Target: DNA starvation/stationary phase protection protein, from a Pseudobdellovibrionaceae bacterium.

Target sequence: MQTQISTKEKKMNQKAKSAIKAKTGTTSTERLQHFLADSFVLYMKTYAVHWNYQGPKFFAVHKLTEEQYTEMAKAIDELAERIRAKRDEAPFSLAKMLQTADLDELNHDGGRSDRSVRNLADSHQALSMEATKAIEELDDEDPYTVDMLTARVGAHDKAAWMLRSLLA

Starting binder sequence, which serves as the first parent sequence: SSDALEEVEKAFTKAAEAMDKRYDEIFKAFDSNKDTTPEEAAKKFKELEEEWDAFVEFFERMYERVEEEEEEERQ

Folding the sequences together gives this model.
Amino acid sequence: MQTQISTKEKKMNQKAKSAIKAKTGTTSTERLQHFLADSFVLYMKTYAVHWNYQGPKFFAVHKLTEEQYTEMAKAIDELAERIRAKRDEAPFSLAKMLQTADLDELNHDGGRSDRSVRNLADSHQALSMEATKAIEELDDEDPYTVDMLTARVGAHDKAAWMLRSLLA
Amino acid sequence: SSDALEEVEKAFTKAAEAMDKRYDEIFKAFDSNKDTTPEEAAKKFKELEEEWDAFVEFFERMYERVEEEEEEERQ
Repeated sequence: MQTQISTKEKKMNQKAKSAIKAKTGTTSTERLQHFLADSFVLYMKTYAVHWNYQGPKFFAVHKLTEEQYTEMAKAIDELAERIRAKRDEAPFSLAKMLQTADLDELNHDGGRSDRSVRNLADSHQALSMEATKAIEELDDEDPYTVDMLTARVGAHDKAAWMLRSLLA
Repeated sequence: SSDALEEVEKAFTKAAEAMDKRYDEIFKAFDSNKDTTPEEAAKKFKELEEEWDAFVEFFERMYERVEEEEEEERQ
């Protein structure tokens, strides 16, 4: 009797939390805000490498990072517009986005060397893993956001592969 | 398989290295050669950028095709 009631109460509490979460859509918005903040950090780091790189693969790095920050600018806008479509405020403060982001800024050579190119590759992999985790957490709640994040997984995996290929 | 992706990676790396060598050669020829005009150097740089764009598209398609084949094999 006591154990059966406790199990039923736990099952009901889990269902209630899922229903509230689905009703508000706040989980997808929270994931989008976090992912957008990390994307801005990576976007800035990509520019830093583009501006400052002085390694032996200058042409390839310069062209590749240009293509990547250009692609990310479009993706960032799409993510922000999805946040607005879900009736939340798009970010307006770099300081607040940096506080939200888990991705670190460049801090050693400011984009001048292959260490920073590797940092970009690792950062793309981190965003791919973040997007994959967000997809899994959203389940069937928001298929449009899942589709957007799925596209981001592919884009970041390809970007990481290309950056690492330059370092091989 | 991961071997196929590694082969695509090696080919991309070699192509990128070759393009960097050509970039350096164009730059050195312009910097040290009085007969190379700014217009001639700019044309060669533009041609190299167009080749880069074509190579990137080609290798992105190869990367995507290998990943699709590996997913099909896992299913």

Every structure and every effect described here is computed, resting on how a predictive model rates the modelled interface, and nothing has been measured.

## Y63S in helix 2

What happens when Tyr63, near the end of the binder's second helix, becomes serine, a much smaller polar residue?

The candidate comes out plainly behind in the prediction, so the parent sequence stays as it is. In the parent, binder Tyr63 lies against Lys158 and Trp161 of the target. With Ser63, the model no longer settles on a trustworthy placement, so there are no new contacts to read. A likely reason is the loss of a broad aromatic surface that serine is too small to replace.

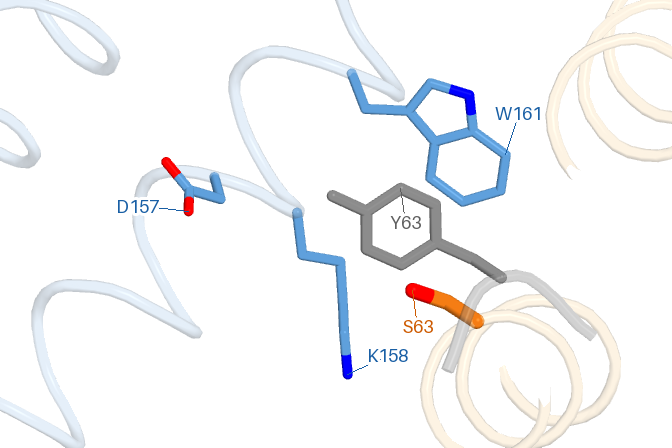
Close-up of Y63S, with the old side chain in gray, the new one in orange and target residues Asp157, Lys158 and Trp161 in blue. Dashes in these pictures mark polar contacts in a single prediction; the text counts only contacts that most of the models share.

## L48P in helix 2

Leu48 sits in the first half of the binder's helix 2. How does the design fare with proline there instead?

Computed binding goes down by a large margin, and the parent sequence is kept. Leu48 rests on Phe59 of the target, one greasy side chain against another. The variant gives no dependable pose. Proline is a poor fit inside a helix, so the mutation probably disturbs the helix itself as well as the contact with Phe59.

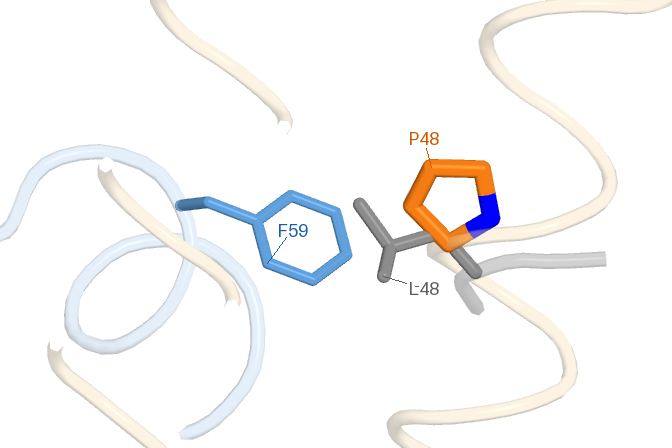
Close-up of L48P beside target residue Phe59.

## E60R in helix 2

Can Glu60, further along the same binder helix, be exchanged for arginine, turning a negative charge into a positive one?

In the prediction this candidate ranks clearly lower than its parent, which remains in place. Glu60 touches target Lys158 and forms a salt bridge with it. Arg60 yields no pose firm enough to interpret, but the charges suggest a cause: arginine and Lys158 are both positive, so attraction is likely exchanged for repulsion.

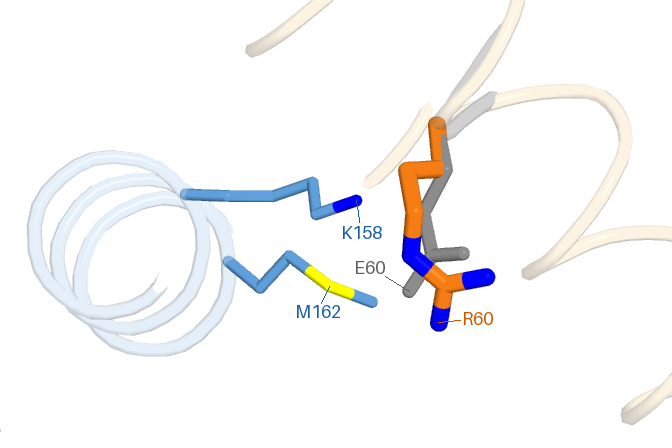
Close-up of E60R, laid onto the earlier design's pose, with target residues Lys158 and Met162.

## E49A in helix 2

Next to Leu48 is Glu49. What does the binder lose or gain if this long acidic residue is cut back to alanine?

It falls far behind in the prediction, and the parent sequence does not change. Glu49 lies along Phe59 and Lys63 of the target. Once it is alanine, the model finds no reliable arrangement of the two proteins. Alanine is short and uncharged, so it probably offers too little to cover Phe59 or to attract the positive Lys63.

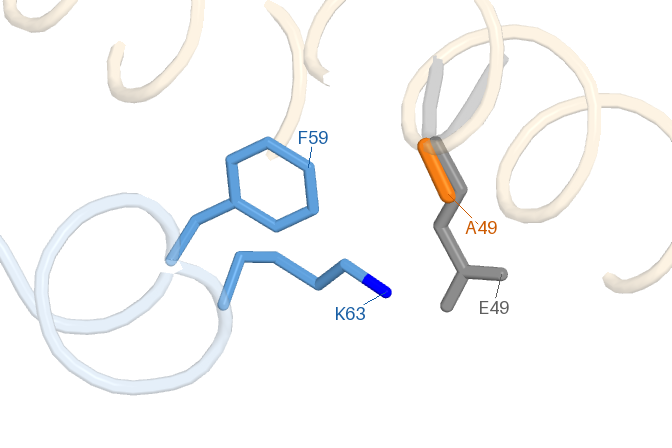
Close-up of E49A, laid onto the earlier design's pose, with target residues Phe59 and Lys63.

## E60Q in helix 2

Back at position 60, suppose glutamate becomes glutamine, which is nearly the same size and still polar but has no charge. Is that close enough?

Not here: the candidate ranks lower by a plain margin, and the parent sequence carries on. The original Glu60 pairs its charge with target Lys158, which glutamine cannot do. That loss may be the reason, though only tentatively, because the variant's pose is too uncertain to show what Gln60 does.

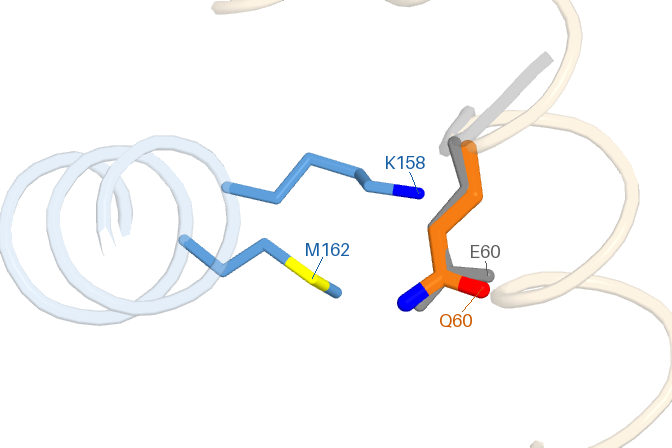
Close-up of E60Q with target residues Lys158 and Met162.

## F12Q in helix 1

Phe12 lies in the middle of the binder's first helix. What if this aromatic residue becomes glutamine?

Computed binding drops a long way, leaving the parent sequence untouched. Phe12 is in contact with four target residues: Trp161, Met162, Ser165 and Leu166. No convincing pose emerges for the glutamine version. Most of that patch is hydrophobic, so a polar side chain is probably a poor substitute for a large greasy one.

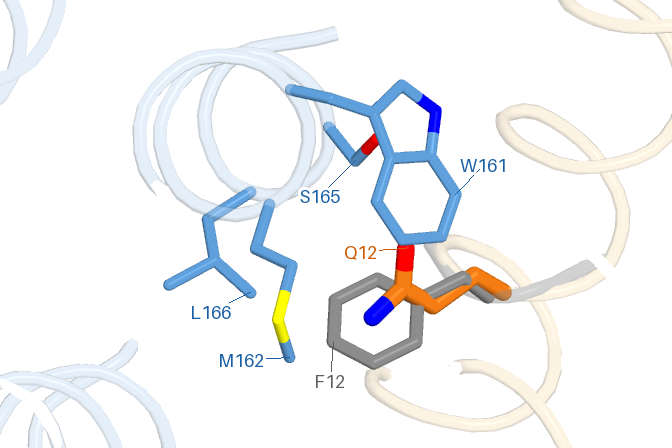
Close-up of F12Q, laid onto the earlier design's pose, with target residues Trp161, Met162, Ser165 and Leu166.

## Y63E in helix 2

Tyr63 could also become glutamate, which is longer than serine and negatively charged. Does that suit the position?

The candidate comes out behind, by a plain margin, and is not carried forward. Tyr63 normally covers Lys158 and Trp161 of the target. Glutamate might be expected to attract Lys158, yet the model cannot place the variant with confidence. Like serine, it lacks an aromatic ring, and that shared loss is the simplest inference for both results.

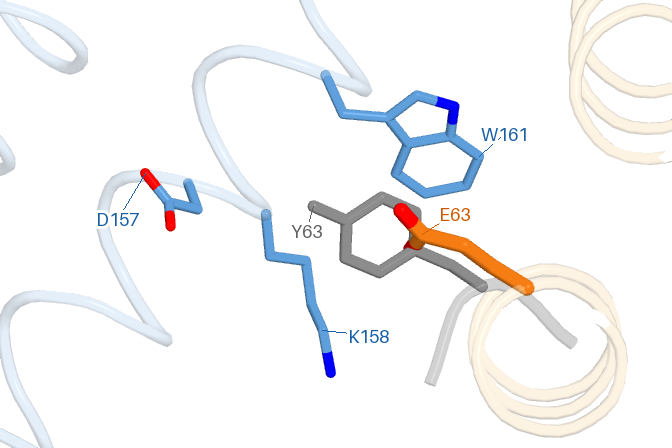
Close-up of Y63E with target residues Asp157, Lys158 and Trp161.

## E9G in helix 1

Glu9 is one turn of helix 1 before Phe12. What follows from replacing it with glycine, which has no side chain and tends to loosen helices?

Computed binding goes up by a large margin, and the binder carrying Gly9 becomes the new parent sequence. The contacts do not explain why. Residue 9 has only a faint touch on target Trp161 and Ser165, before and after. Elsewhere, binder Glu49 gains a salt bridge with target Lys63, while binder Phe12 loses its contact with Trp161. These shifts accompany the gain without accounting for it.

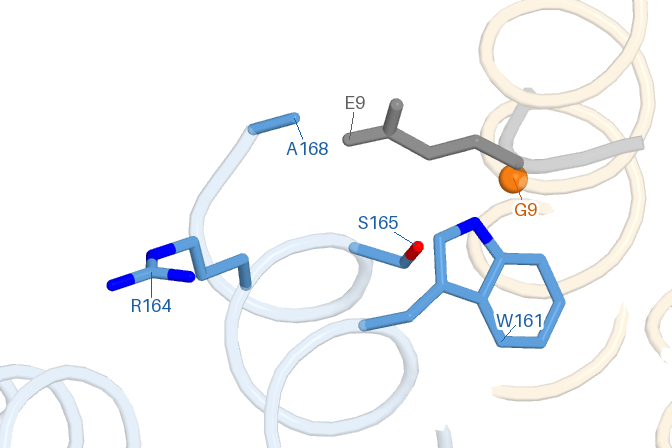
Close-up of E9G with target residues Trp161, Arg164, Ser165 and Ala168.

## E60R in the Gly9 background

With Gly9 in place, does arginine at position 60 of the binder behave any differently?

It still ranks lower, again by a plain margin, so the Gly9 parent sequence stands. This time the pose can be read. Both Glu60 and Arg60 lie against target Lys158 and Met162, and Arg60 adds a salt bridge with target Glu67. Meanwhile, binder Glu49 loses its salt bridge with Lys63. The new pairing does not make up the difference, perhaps because Arg60 still sits beside the like-charged Lys158.

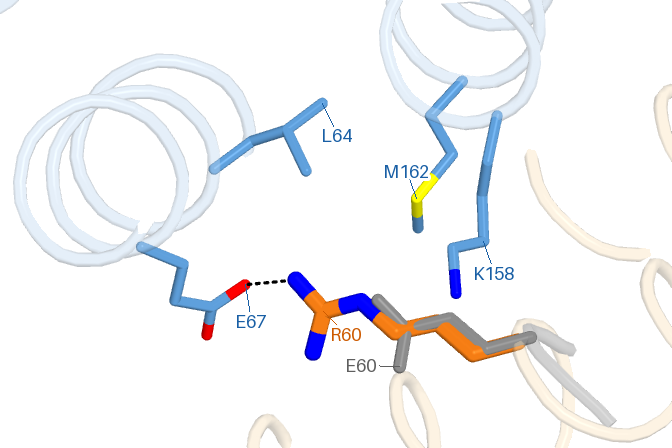
Close-up of E60R in the Gly9 background with target residues Leu64, Glu67, Lys158 and Met162.

## T13G in helix 1

Thr13 directly follows Phe12 in the binder. Could it, too, be reduced to glycine?

The candidate comes out ahead by a plain margin, and Gly13 joins Gly9 in the parent sequence. On contacts alone this is unexpected. Thr13 makes a hydrogen bond to the backbone of target Ser165, and Gly13 merely brushes that residue. One cautious inference is that the tiny glycine relieves crowding here, but the listed contacts do not show it.

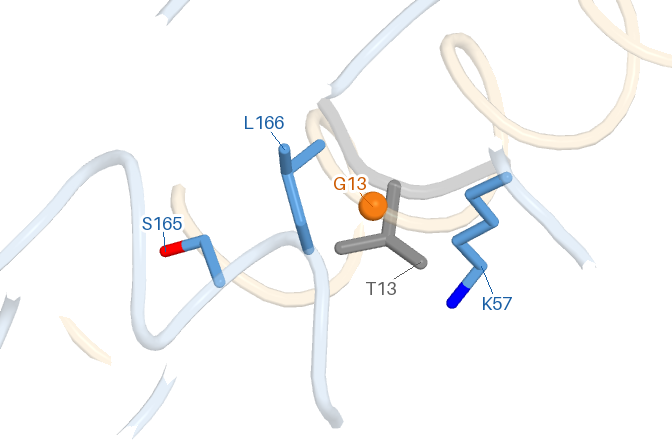
Close-up of T13G with target residues Lys57, Ser165 and Leu166.

## D20N in helix 1

Asp20 sits further along helix 1, next to Met19. What does asparagine do there, with a similar size and polarity but no charge?

It ranks higher than its parent, by a plain margin, and is carried forward with Gly9 and Gly13. Asp20 touches target Lys57 and Phe59 and hydrogen-bonds to the backbone of Phe58, Phe59 and Ala60. Asn20 keeps the backbone bonds to Phe59 and Ala60, loses the one to Phe58, and lies against Pro56 and Lys57. Being polar, asparagine can hold much of this network without a charge, but why it does better than aspartate is not clear from the contacts.

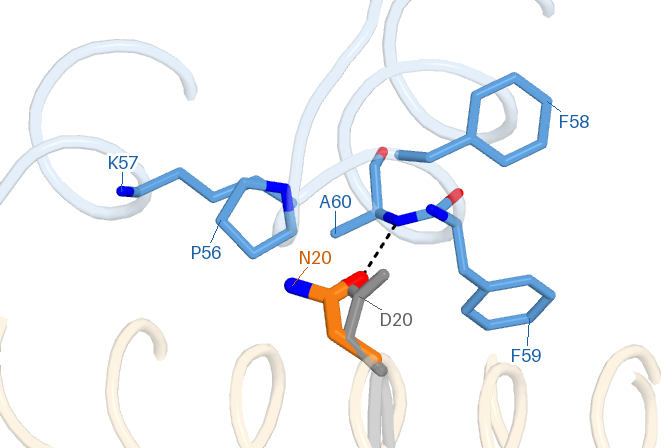
Close-up of D20N with target residues Pro56, Lys57, Phe58, Phe59 and Ala60.

## W52Y in helix 2

Trp52 lies near the middle of helix 2 in the binder. Will tyrosine, a smaller aromatic residue that can also form hydrogen bonds, serve as well?

Computed binding falls sharply, and the parent sequence keeps its tryptophan. Trp52 covers Phe59, Ala60, Lys63 and Leu64 of the target and hydrogen-bonds to Glu67. Tyr52 keeps only Phe59 and Lys63 from that surface and exchanges the Glu67 bond for one to the backbone of Leu64. The smaller ring probably leaves too much of the patch uncovered.

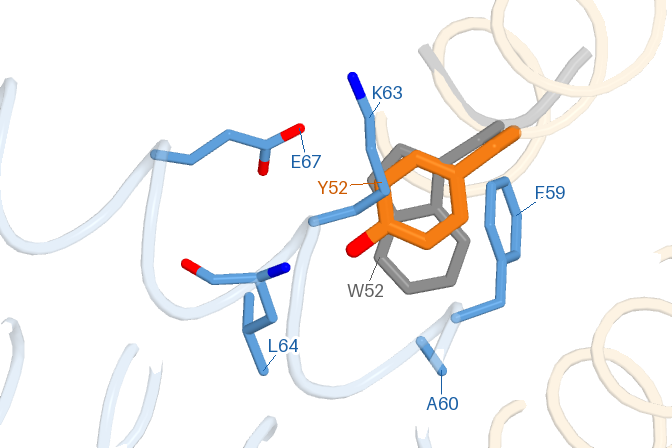
Close-up of W52Y with target residues Phe59, Ala60, Lys63, Leu64 and Glu67.

## D35T in the loop

Asp35 belongs to the loop joining the binder's two helices. Does it matter if threonine takes its place?

Hardly at all: the candidate is about level with its parent, and Asp35 is retained. Neither residue has a lasting contact with the target. A position this far from the interface would be expected to have little direct influence on predicted binding.

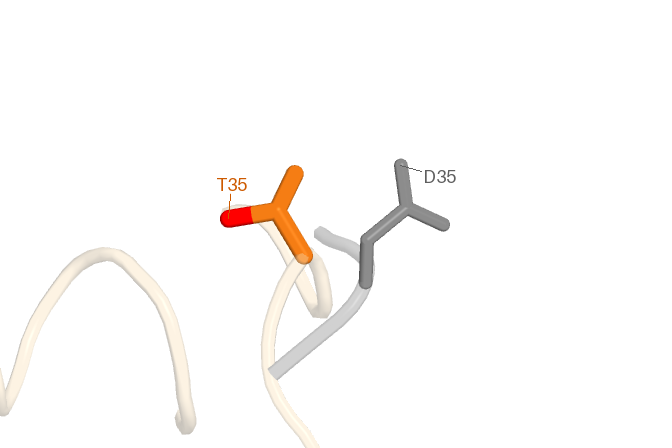
Close-up of D35T, where no target residue is close enough to be drawn.

## E60S in helix 2

Position 60 of the binder has one more variant to consider. What if glutamate becomes serine, which is short, polar and uncharged?

The prediction puts it roughly even with the parent sequence, which keeps Glu60. The glutamate touches Lys158 and Met162 of the target and makes a salt bridge with Lys158. Ser60 replaces these with a hydrogen bond to Lys158, and binder Val56 also loses its contact with Met162. Retaining a polar link to Lys158 may soften the loss. The result also shows that a negative charge is not strictly required here, at least in this background.

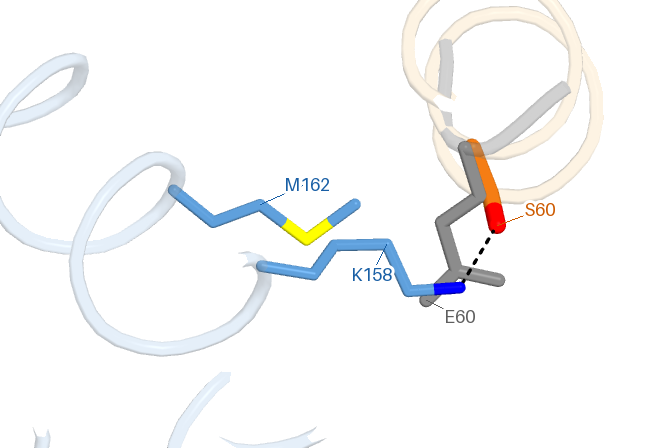
Close-up of E60S with target residues Lys158 and Met162.

## Y23H in helix 1

Tyr23 follows Asn20 by about one helical turn. Can histidine, also a ring but a smaller one, stand in for it?

The two are close to equal in the prediction, and the parent sequence goes on with tyrosine. Both Tyr23 and His23 rest on Phe58 and Phe59 of the target. Since each side chain is aromatic, it is reasonable to infer that either can cover these two phenylalanines.

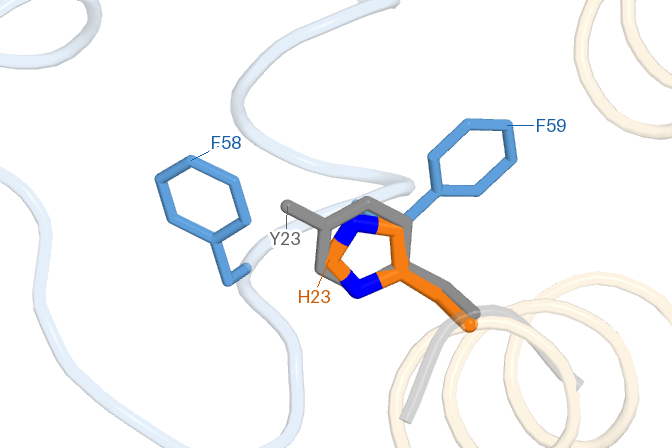
Close-up of Y23H with target residues Phe58 and Phe59.

## G13D in helix 1

Now take Gly13 in the binder and give it an acidic side chain, aspartate. How does that turn out?

The candidate falls far behind, and Gly13 stays. Yet the contact list looks richer: Asp13 forms a salt bridge with target Lys57 and lies against Ser165, where glycine only grazed it. At the same time, binder Asn20 loses its contact with Pro56. A larger, charged side chain may simply fit poorly in this spot, whatever new pairing it makes.

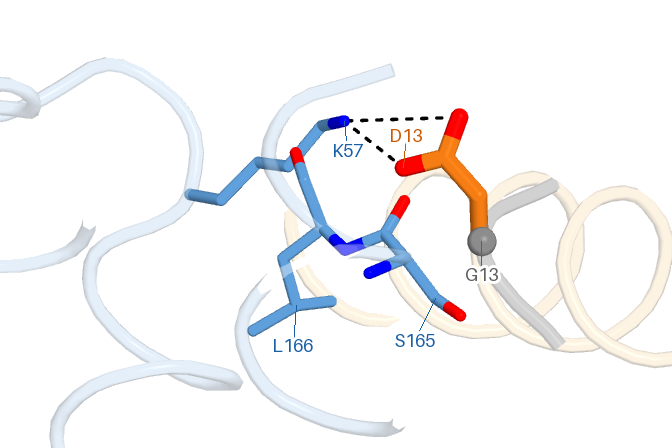
Close-up of G13D with target residues Lys57, Ser165 and Leu166.

## The best design and what this target wants

The overall best is the parent sequence carrying E9G + T13G + D20N, which ranks far higher than the starting binder in the prediction.

Final binder sequence: SSDALEEVGKAFGKAAEAMNKRYDEIFKAFDSNKDTTPEEAAKKFKELEEEWDAFVEFFERMYERVEEEEEEERQ

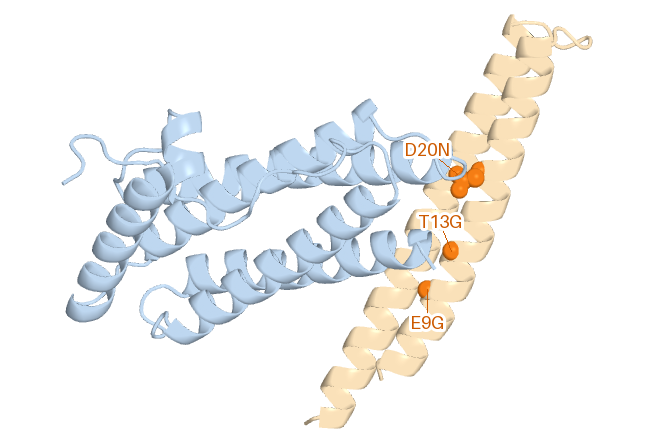
The whole final complex, with the target in pale blue, the binder in pale orange and the side chains that differ from the start as orange spheres.

The predictions favor a binder that lays two helices against target residues Pro56 to Glu67 and Lys158 to Leu166. On helix 2, they favor a large tryptophan at position 52, where even tyrosine falls well short, and an aromatic residue at 63, where serine and glutamate both lose ground. Leucine at 48 suits Phe59, and proline there is best avoided. Glutamate at 49 suits Phe59 and Lys63 far better than alanine does.

On helix 1, position 12 calls for a large hydrophobic side chain such as phenylalanine rather than polar glutamine. Position 23 accepts tyrosine or histidine, both aromatic. Position 20 does best with a polar, uncharged asparagine that bonds to the target's backbone. Glycine is favored at 9 and 13, though the contacts do not say why. At 13, both threonine and aspartate do worse.

Position 60 is subtler. Arginine next to Lys158 is disfavored in both backgrounds tried. Glutamine is also worse, in the starting background, but serine matches glutamate in a later one, so the safest lesson is to avoid a positive charge. Val8, Met19, Val56 and Glu64 also touch the target in the final model, but no mutation tests them. The loop at 35 appears free to vary.

A wider caution comes from Arg60 and Asp13: a new salt bridge does not guarantee stronger predicted binding. Here, the predictions favor well-matched aromatic and hydrophobic cover, with charge and polarity placed to suit their neighbors.